The binder covers a mostly helical patch on its target, a VapC family toxin of a type II toxin-antitoxin system from Thermococcus sp. This surface mixes hydrophobic side chains with polar and charged ones, and it runs into loops where backbone is exposed. The binder, a 72-residue minibinder, meets it mainly with its third and fourth helices.

Target sequence: MIYVDANIIYNALVETELTDYALKALKFEGKVTSWTAINEVVYTLFRKMAEKEGFRTIYSIKEMPRDLRKGLLDKAYLTVERFLLEKGITSIPEPHNEYVAHQISVEYGLLPADAMILATALSHGIDKIATLDRDFKAAKGIITLLPKEYWGV

Starting binder: GDEEVRRAIERLAERLPDPADRERVRSWAASPSAVKPLITTLIAAYNAGFIGRDEQDDILRTLLRYARRHQQ

The predicted pose of the binder on its target:
């Protein structure tokens, strides 16, 4: 089993210089993710679509016509949902155990979303995380970082 | 060092009600390779009510620090 981080999903959906790394990670069998990663990629995708409509800043997004904003939000959620189905990425429950994420944040300096991702993976016995976020380097002692081509292993 | 991991193994195993689980956990080598399965077992033990928050936090801190010191 491999936990797929939001930035893998994003760079597979939106072509970037990191897309080839994201696609390599997505060839693994037994792919999972969770709400923390889904929430992040939905938001990031929404921001990208809003930017294309001329709303580049958080201030300008607050000024978006209501129907346009609702339509882009719906599209972002549906795009991510379709992608997860197409790639065979299933969602797993996040533990009701904020204390684990707290200790991970304090000891490894991971921001709260990353700490929850690691806590979720560990609670399910998952020791492989596909991510392009260099902050996860602090966790190399307890998880395998993928794709290997990105992490140099 | 490895002494800390051996202590963590014994503390966690002592809390598990199933003798087979205690034997399995005690069989792990006190090394960096035990950290991941120990953390998974620790979280499961907390969720099952076999260990309280303060003991989970204490063992987890030890394991996270140990893993970081032995990274690479």
């Amino acid at each position: 089993m491999i936990y797929v981080d939001a930035n893998i999903i994003y760079n597979a959906l939106v072509e970037t210089e990191l897309t080839d790394y994201a696609l390599k990670a997505l060839k693994f069998e037994g792919k999972v993710t969770s709400w923390t990663a889904i929430n992040e990629v939905v938001y990031t995708l929404f921001r990208k679509m809003a930017e294309k409509e001329g709303f580049r800043t958080i201030y300008s997004i607050k000024e978006m016509p209501r129907d346009l904003r609702k339509g882009l939000l719906d599209k972002a959620y549906l795009t991510v949902e379709r992608f997860l189905l197409e790639k065979g990425i299933t969602s797993i429950p996040e533990p009701h155990n904020e204390y684990v994420a707290h200790q991970i944040s304090v000891e490894y300096g991971l921001l709260p979303a990353d700490a929850m991702i690691l806590a979720t993976a560990l609670s399910h016995g998952i020791d492989k995380i596909a991510t392009l976020d260099r902050d996860f380097k602090a966790a190399k002692g307890i998880i395998t970082l993928l794709p290997k081509e990105y992490w140099g292993v | 060092g490895d002494e800390e991991v051996r202590r963590a193994i014994e503390r966690l195993a002592e809390r598990l009600p199933d003798p087979a689980d205690r034997e399995r956990v005690r069989s792990w080598a006190a090394s960096p390779s035990a950290v991941k399965p120990l953390i998974t077992t620790l979280i499961a033990a907390y969720n099952a009510g076999f260990i309280g928050r303060d003991e989970q936090d204490d063992i987890l801190r030890t394991l996270l620090r140990y893993a970081r010191r032995h990274q690479q």

All structures and outcomes here are model predictions, untested by experiment. Each mutant is built on the best design so far, called the reference, and compared with it. Residues numbered up to 72 are the binder's, and those numbered higher are the target's.

Binder residue I9 has no steady target contact, while Q56 hydrogen-bonds to the target's N97. Swapping I to V at position 9 and Q to M at position 56 is predicted to impair recognition. True?

Result: True, predicted recognition suffers. M56 rests against Y99 and V100, V9 stays off the interface, and R68 replaces R65 in a salt bridge to E107. These contacts do not clearly explain the decline.

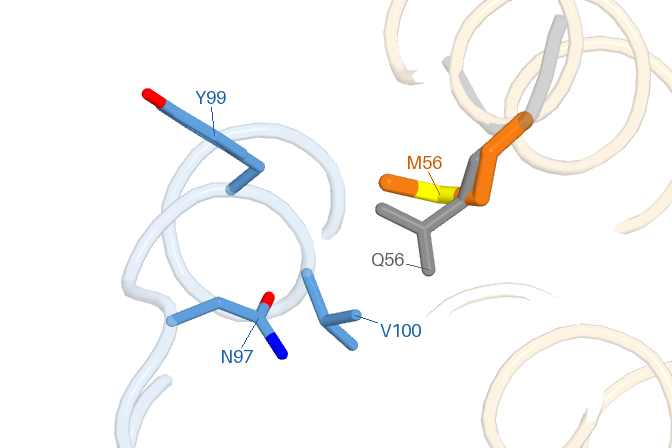
Q to M at position 56 near N97, Y99 and V100, with the old side chain gray, the new one orange and target residues blue. Here and below, any dashes link polar atoms that lie close in one sampled model; the text counts only contacts that most of the models share.

L60 lies against V100 and Q103, and A67 against G141. Would L to I at position 60 with A to Y at position 67 be worth keeping for predicted binding?

Result: No, predicted binding declines. I60 loses V100, Y67 adds I142, and the K36 salt bridge and Q56 hydrogen bond disappear. Either new shape may shift how the helices sit.

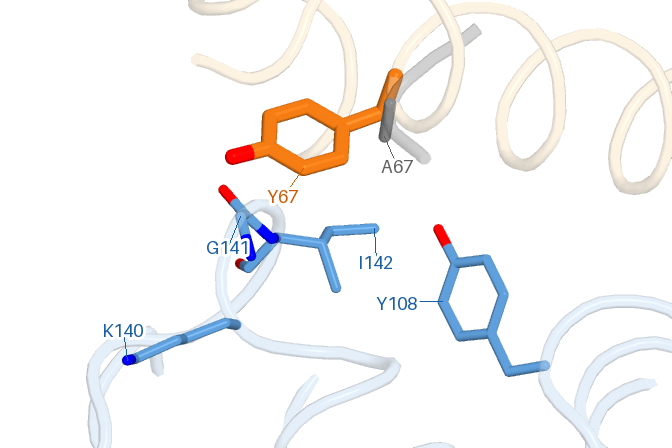
A to Y at position 67, with Y108, K140, G141 and I142.

I43 nestles among V100, L122 and S123. Assume I to Y at position 43 is introduced. Is binding predicted to drop?

Result: Yes, it is predicted to drop sharply, and the mutant cannot be placed reliably on the target. The aromatic ring is probably too large for this mostly hydrophobic spot.

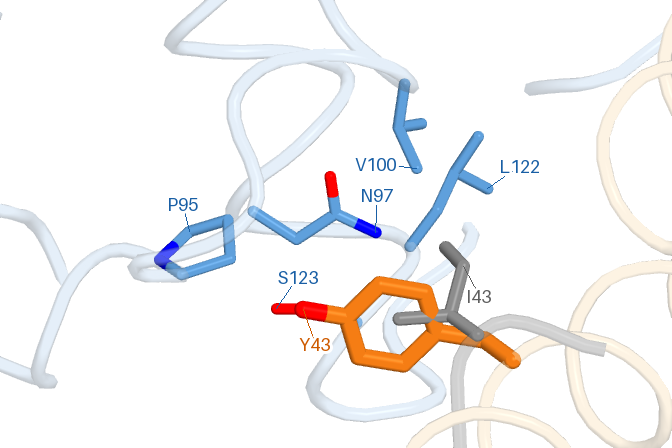
I to Y at position 43, with P95, N97, V100, L122 and S123.

V35 contacts I142, and N47 only grazes N97. Swapping V to T at position 35 and N to H at position 47 would impair modelled recognition. True?

Result: True, modelled recognition is impaired. T35 merely brushes G141 and I142, and H47 finds no steady partner. Threonine's hydroxyl may suit the oily I142 poorly, though either swap could be responsible.

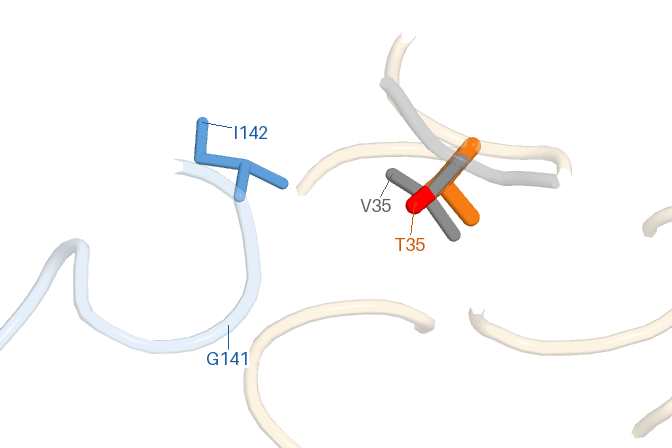
V to T at position 35, with G141 and I142.

Q56 hydrogen-bonds to N97, and R61 leans on E107. Would Q to L at position 56 with R to A at position 61 be worth keeping for predicted binding?

Result: Yes, predicted binding improves, and this mutant becomes the reference. L56 only skims Y99, and A61 hardly reaches Q103 and E107. The thinner contacts do not explain the gain, though leucine's preference for helices might contribute.

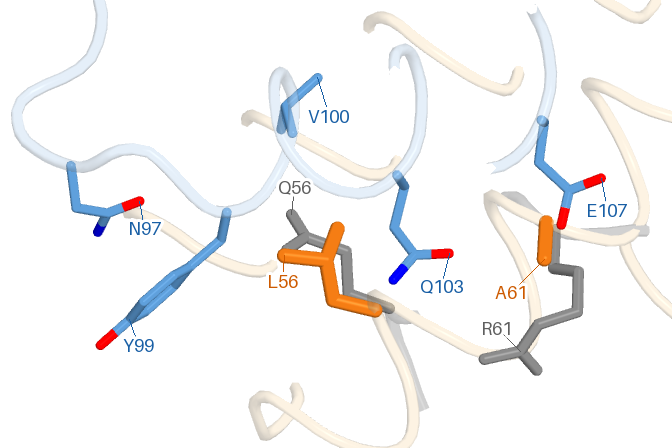
Q to L at position 56 and R to A at position 61, with N97, Y99, V100, Q103 and E107.

T40 hydrogen-bonds to the backbone of L122 and touches G125, while T62 has no steady contact. Assume T to L at position 40 and T to I at position 62. Is binding predicted to drop?

Result: Yes, it is predicted to drop. L40 touches L122 and G125 but lacks a hydroxyl for the hydrogen bond, a plausible cause. K36 also loses D127, and I39 loses L122. I62 stays out of contact.

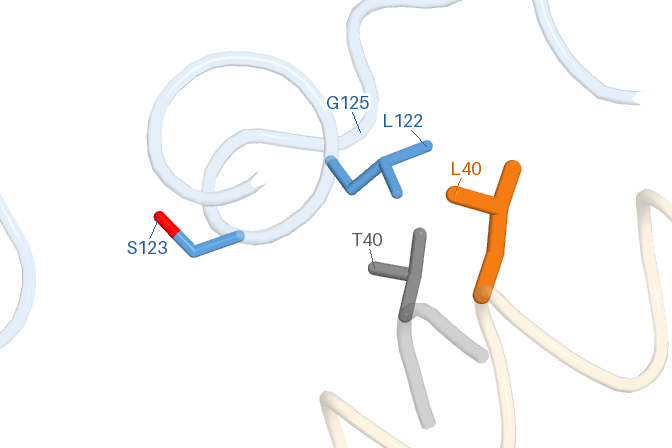
T to L at position 40, with L122, S123 and G125.

Y46 rests on Y99, and R65 forms a salt bridge with E107. Swapping Y to H at position 46 and R to N at position 65 is predicted to impair recognition. True?

Result: True, predicted recognition is badly impaired. H46 keeps Y99 and adds a hydrogen bond to N97, but the short, neutral N65 scarcely reaches E107. The lost charge pair may matter, as may the smaller ring.

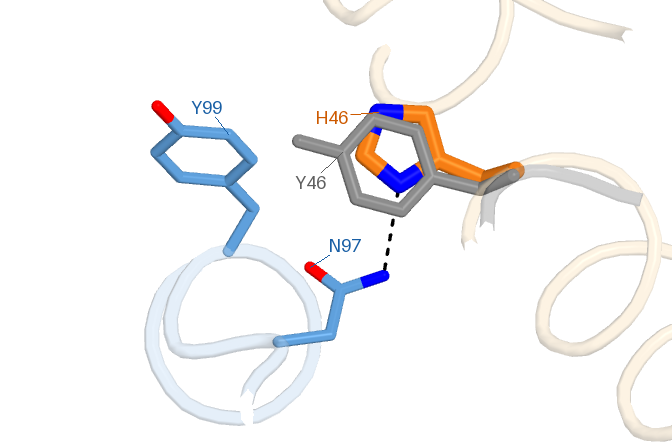
Y to H at position 46, with N97 and Y99.

R53 lies along Y99, and L60 covers V100 and Q103. Would R to Q at position 53 with L to R at position 60 be worth keeping for predicted binding?

Result: No, predicted binding declines steeply, and no trustworthy arrangement of the complex emerges. Burying a charge against V100 is likely costly, although the swap at 53 may share the blame.

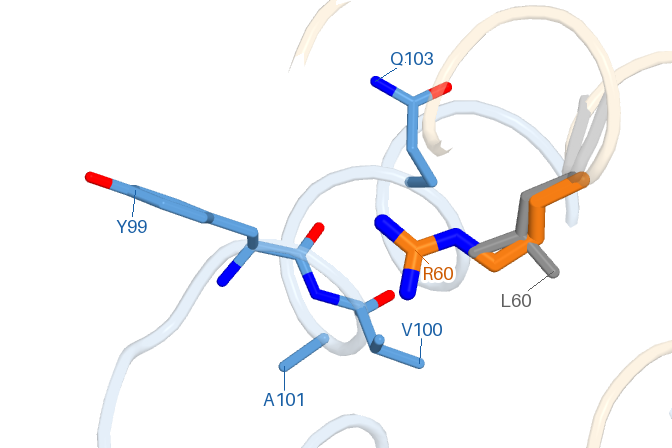
L to R at position 60, laid onto the reference's pose, with Y99, V100, A101 and Q103.

A61 makes only glancing contact with Q103 and E107. Assume A to R at position 61. Is binding predicted to drop?

Result: No, it is predicted to stay about level, so the reference keeps alanine. R61 regains contact with E107 to little effect, which suggests that the earlier gain came mainly from L56.

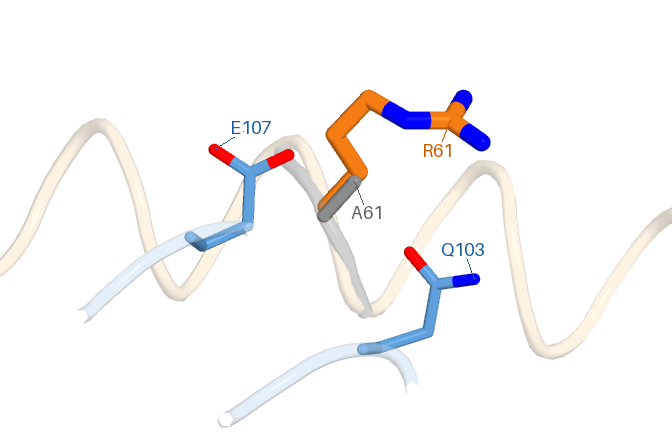
A to R at position 61, with Q103 and E107.

K36 touches I142 and forms a salt bridge with D127. Swapping K to P at position 36 would impair modelled recognition. True?

Result: Not true; modelled recognition improves, and this mutant is the new reference. P36 keeps only I142, so the salt bridge appears dispensable. A long, charged side chain may be awkward beside this hydrophobic residue, though the contacts do not settle it.

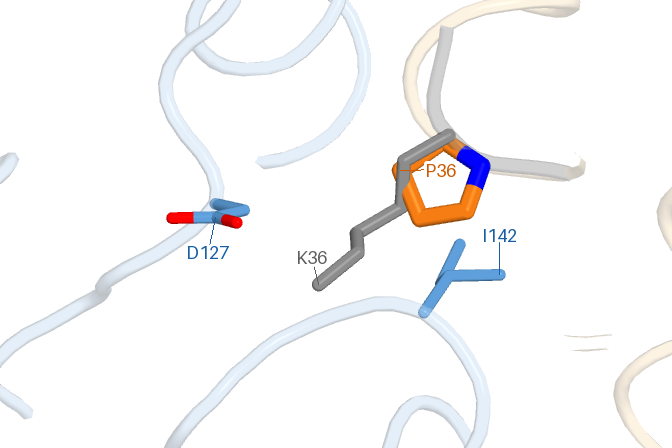
K to P at position 36, with D127 and I142.

I9, in the first helix, has no steady target contact. Would I to V at position 9, on its own, be worth keeping for predicted binding?

Result: Not especially; predicted binding barely changes, and I9 stays. V9 is also off the interface, where losing one methyl group probably matters little.

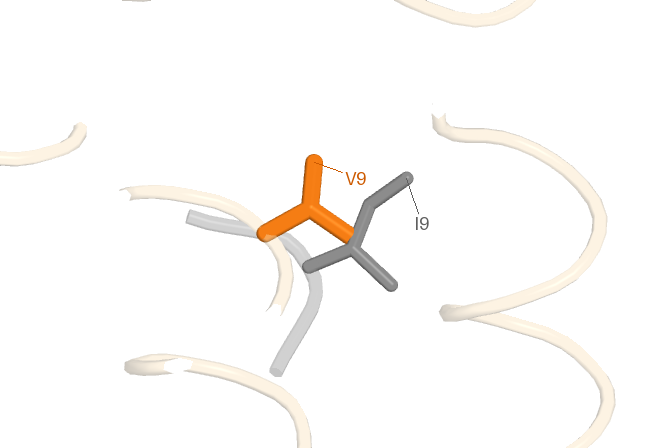
I to V at position 9, with no target residue close enough to draw.

I39 presses on L122, and I43 on V100, L122 and S123. Assume I to R at position 39 and I to V at position 43. Is binding predicted to drop?

Result: Yes, it is predicted to fall a long way, with no dependable placement on the target. Arginine brings charge to a hydrophobic patch and valine may leave a gap, but their effects cannot be separated.

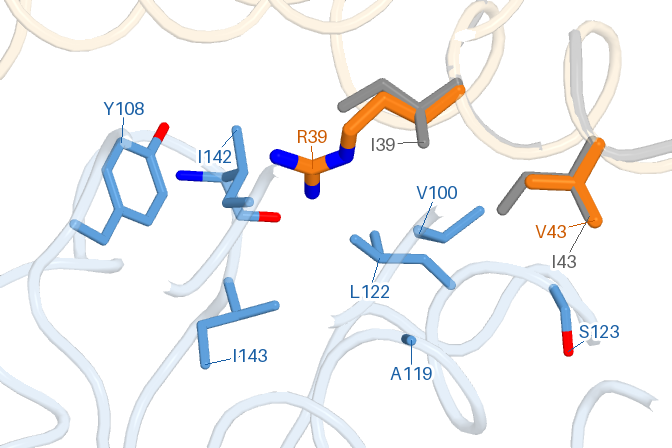
I to R at position 39 and I to V at position 43, laid onto the reference's pose, with V100, Y108, L122, S123 and I142.

L56 lightly touches Y99 and V100. Swapping L to M at position 56 is predicted to impair recognition. True?

Result: Not true; predicted recognition stays about steady, and L56 is retained. M56 makes the same light contacts, so either nonpolar side chain seems to serve. With V9 and M56 each tolerated in later references, their joint decline in the first mutant remains unexplained.

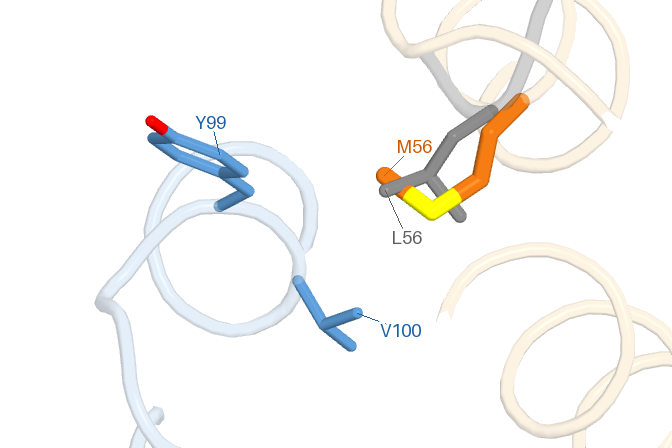
L to M at position 56, with Y99 and V100.

R65 forms a salt bridge with E107, while Q71 hydrogen-bonds to the backbone of K137 and touches K140 and G141. Would R to H at position 65 with Q to K at position 71 be worth keeping for predicted binding?

Result: No, predicted binding declines. H65 trades the salt bridge for a hydrogen bond, and R68 loses its bond to the E107 backbone. K71 bonds to the backbones of K137 and A138 but brings positive charge near target lysines. Either change could be the cost.

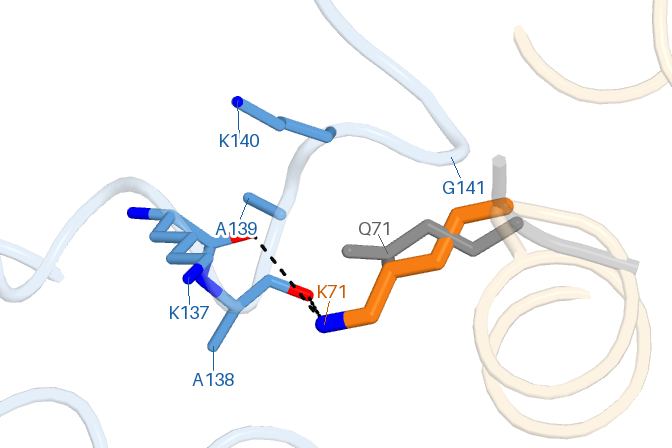
Q to K at position 71, with K137, A138, A139, K140 and G141.

P36 sits against I142, and A61 just brushes Q103 and E107. Assume P to Y at position 36 and A to Y at position 61. Is binding predicted to drop?

Result: Yes, it is predicted to drop heavily, and the mutant has no reliable position on the target. One or both bulky rings may crowd the interface.

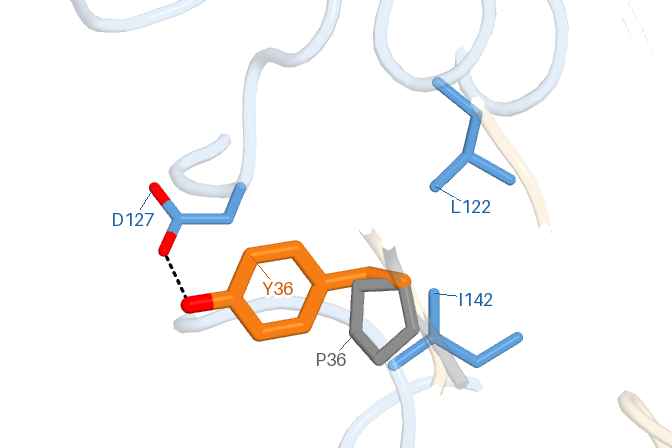
P to Y at position 36, with L122, D127 and I142.

Again P36 contacts I142, and A61 hardly meets Q103 and E107. Swapping P to L at position 36 and A to R at position 61 would impair modelled recognition. True?

Result: Not true; modelled recognition improves, and both swaps enter the reference. L36 spreads across L122, G125, D127 and I142, R61 returns to E107, and A67 gains I142. Since R61 alone changed little, leucine is the likelier source, perhaps through a better fit against the loops.

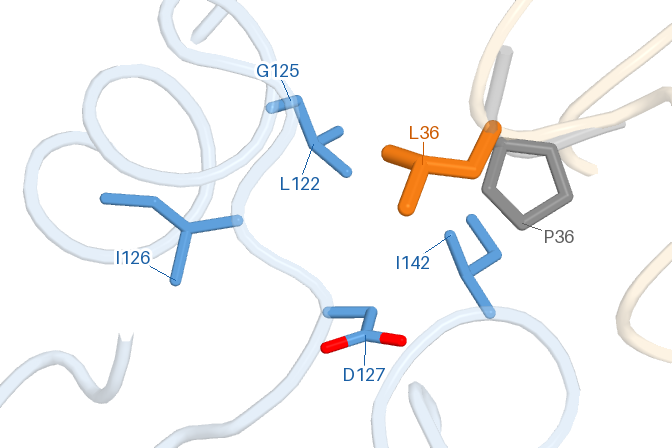
P to L at position 36, with L122, G125, I126, D127 and I142.

L36 now contacts L122, G125, D127 and I142. Would L to N at position 36 be worth keeping for predicted binding?

Result: Not especially; predicted binding barely changes, so leucine stays. N36 hydrogen-bonds to the backbone of I142, while I39 takes over from A67 in touching that residue. This may offset the lost packing, suggesting that modest size and no charge count for more here than hydrophobicity.

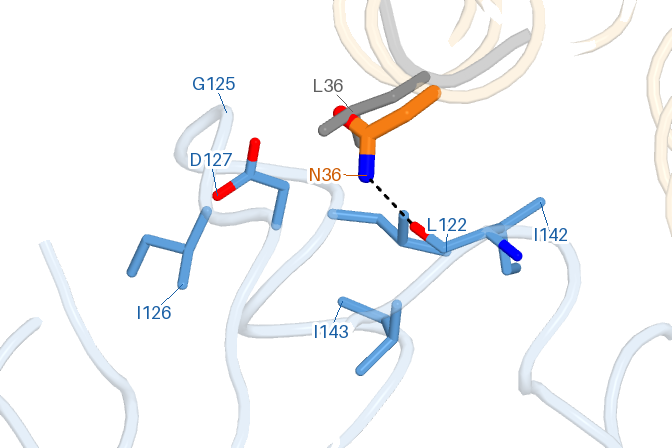
L to N at position 36, with L122, G125, I126, D127, I142 and I143.

R61 rests on E107, and A67 on G141 and I142. Assume R to D at position 61 and A to R at position 67. Is binding predicted to drop?

Result: Yes, a large drop is predicted, and the complex cannot be modelled with confidence. Aspartate may repel E107, and arginine may not fit where alanine lies close to the loop.

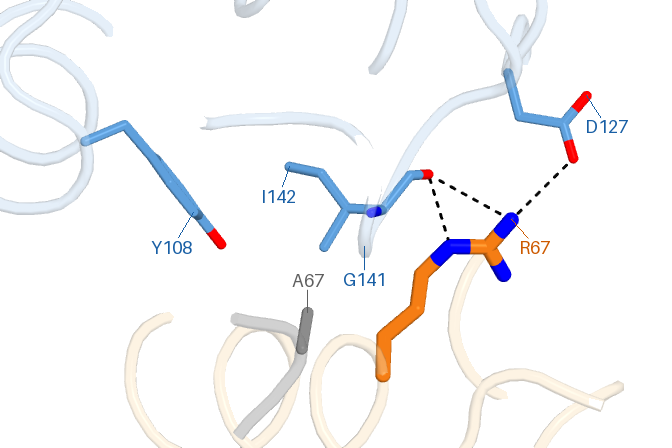
A to R at position 67, with Y108, D127, G141 and I142.

L60 contacts V100 and Q103, and R65 has its salt bridge to E107. Swapping L to I at position 60 and R to K at position 65 is predicted to impair recognition. True?

Result: True, predicted recognition is greatly impaired. I60 keeps both partners, while K65 touches E107 without a salt bridge, despite its charge. Arginine's reach and geometry may be needed, and isoleucine's branching near the backbone may suit the helix less well.

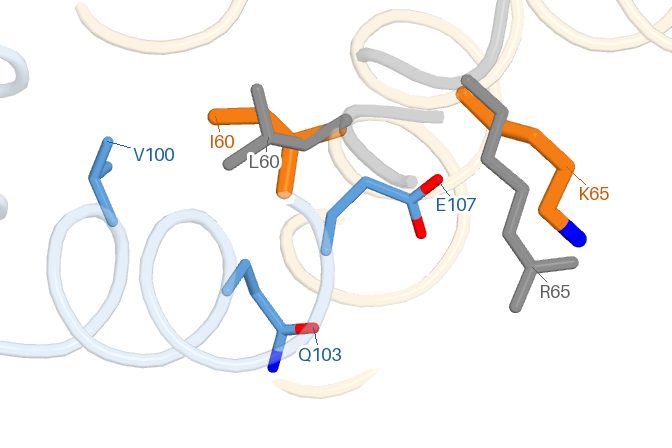
L to I at position 60 and R to K at position 65, with V100, Q103 and E107.

The best design overall is the reference carrying L36 and R61: GDEEVRRAIERLAERLPDPADRERVRSWAASPSAVLPLITTLIAAYNAGFIGRDELDDILRTLLRYARRHQQ

It differs from the start only by K to L at position 36 and Q to L at position 56. Its modelled interface is confident, and its predicted binding is far better.

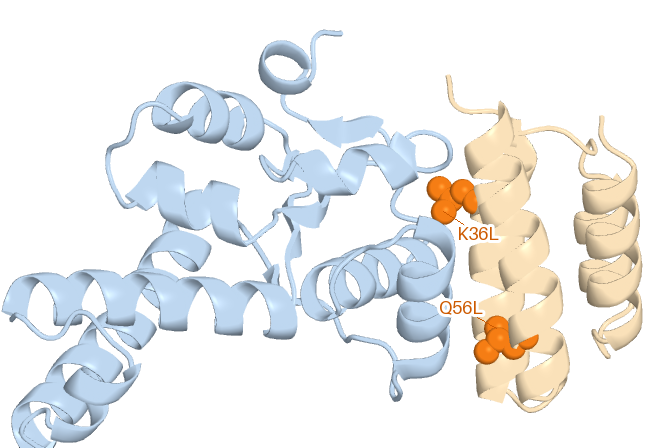
The whole final complex, with the target pale blue, the binder pale orange and side chains that differ from the start as orange spheres.

For this target, the predictions favor aliphatic side chains at the center: I39 and I43 on the patch around L122, L60 on V100, and V35 on I142. L64 spans Q103, I104, E107 and Y108, though it was never varied. Around these, they favor T40 for its bond to the L122 backbone, Y46 and R53 against Y99, a small residue at 67, and Q71 by the K137 backbone. At E107 they favor arginine, since every mutant replacing R65 fares worse. Most of these preferences come from paired swaps and remain tentative.

There is more freedom at 36, where leucine or asparagine does best, at 56, where leucine or methionine serves, and at 61, which accepts alanine or arginine. The predictions argue most directly against tyrosine at 43 and, less certainly, against charge at 39 or 60, bulk at 67, aspartate at 61 and tyrosines together at 36 and 61.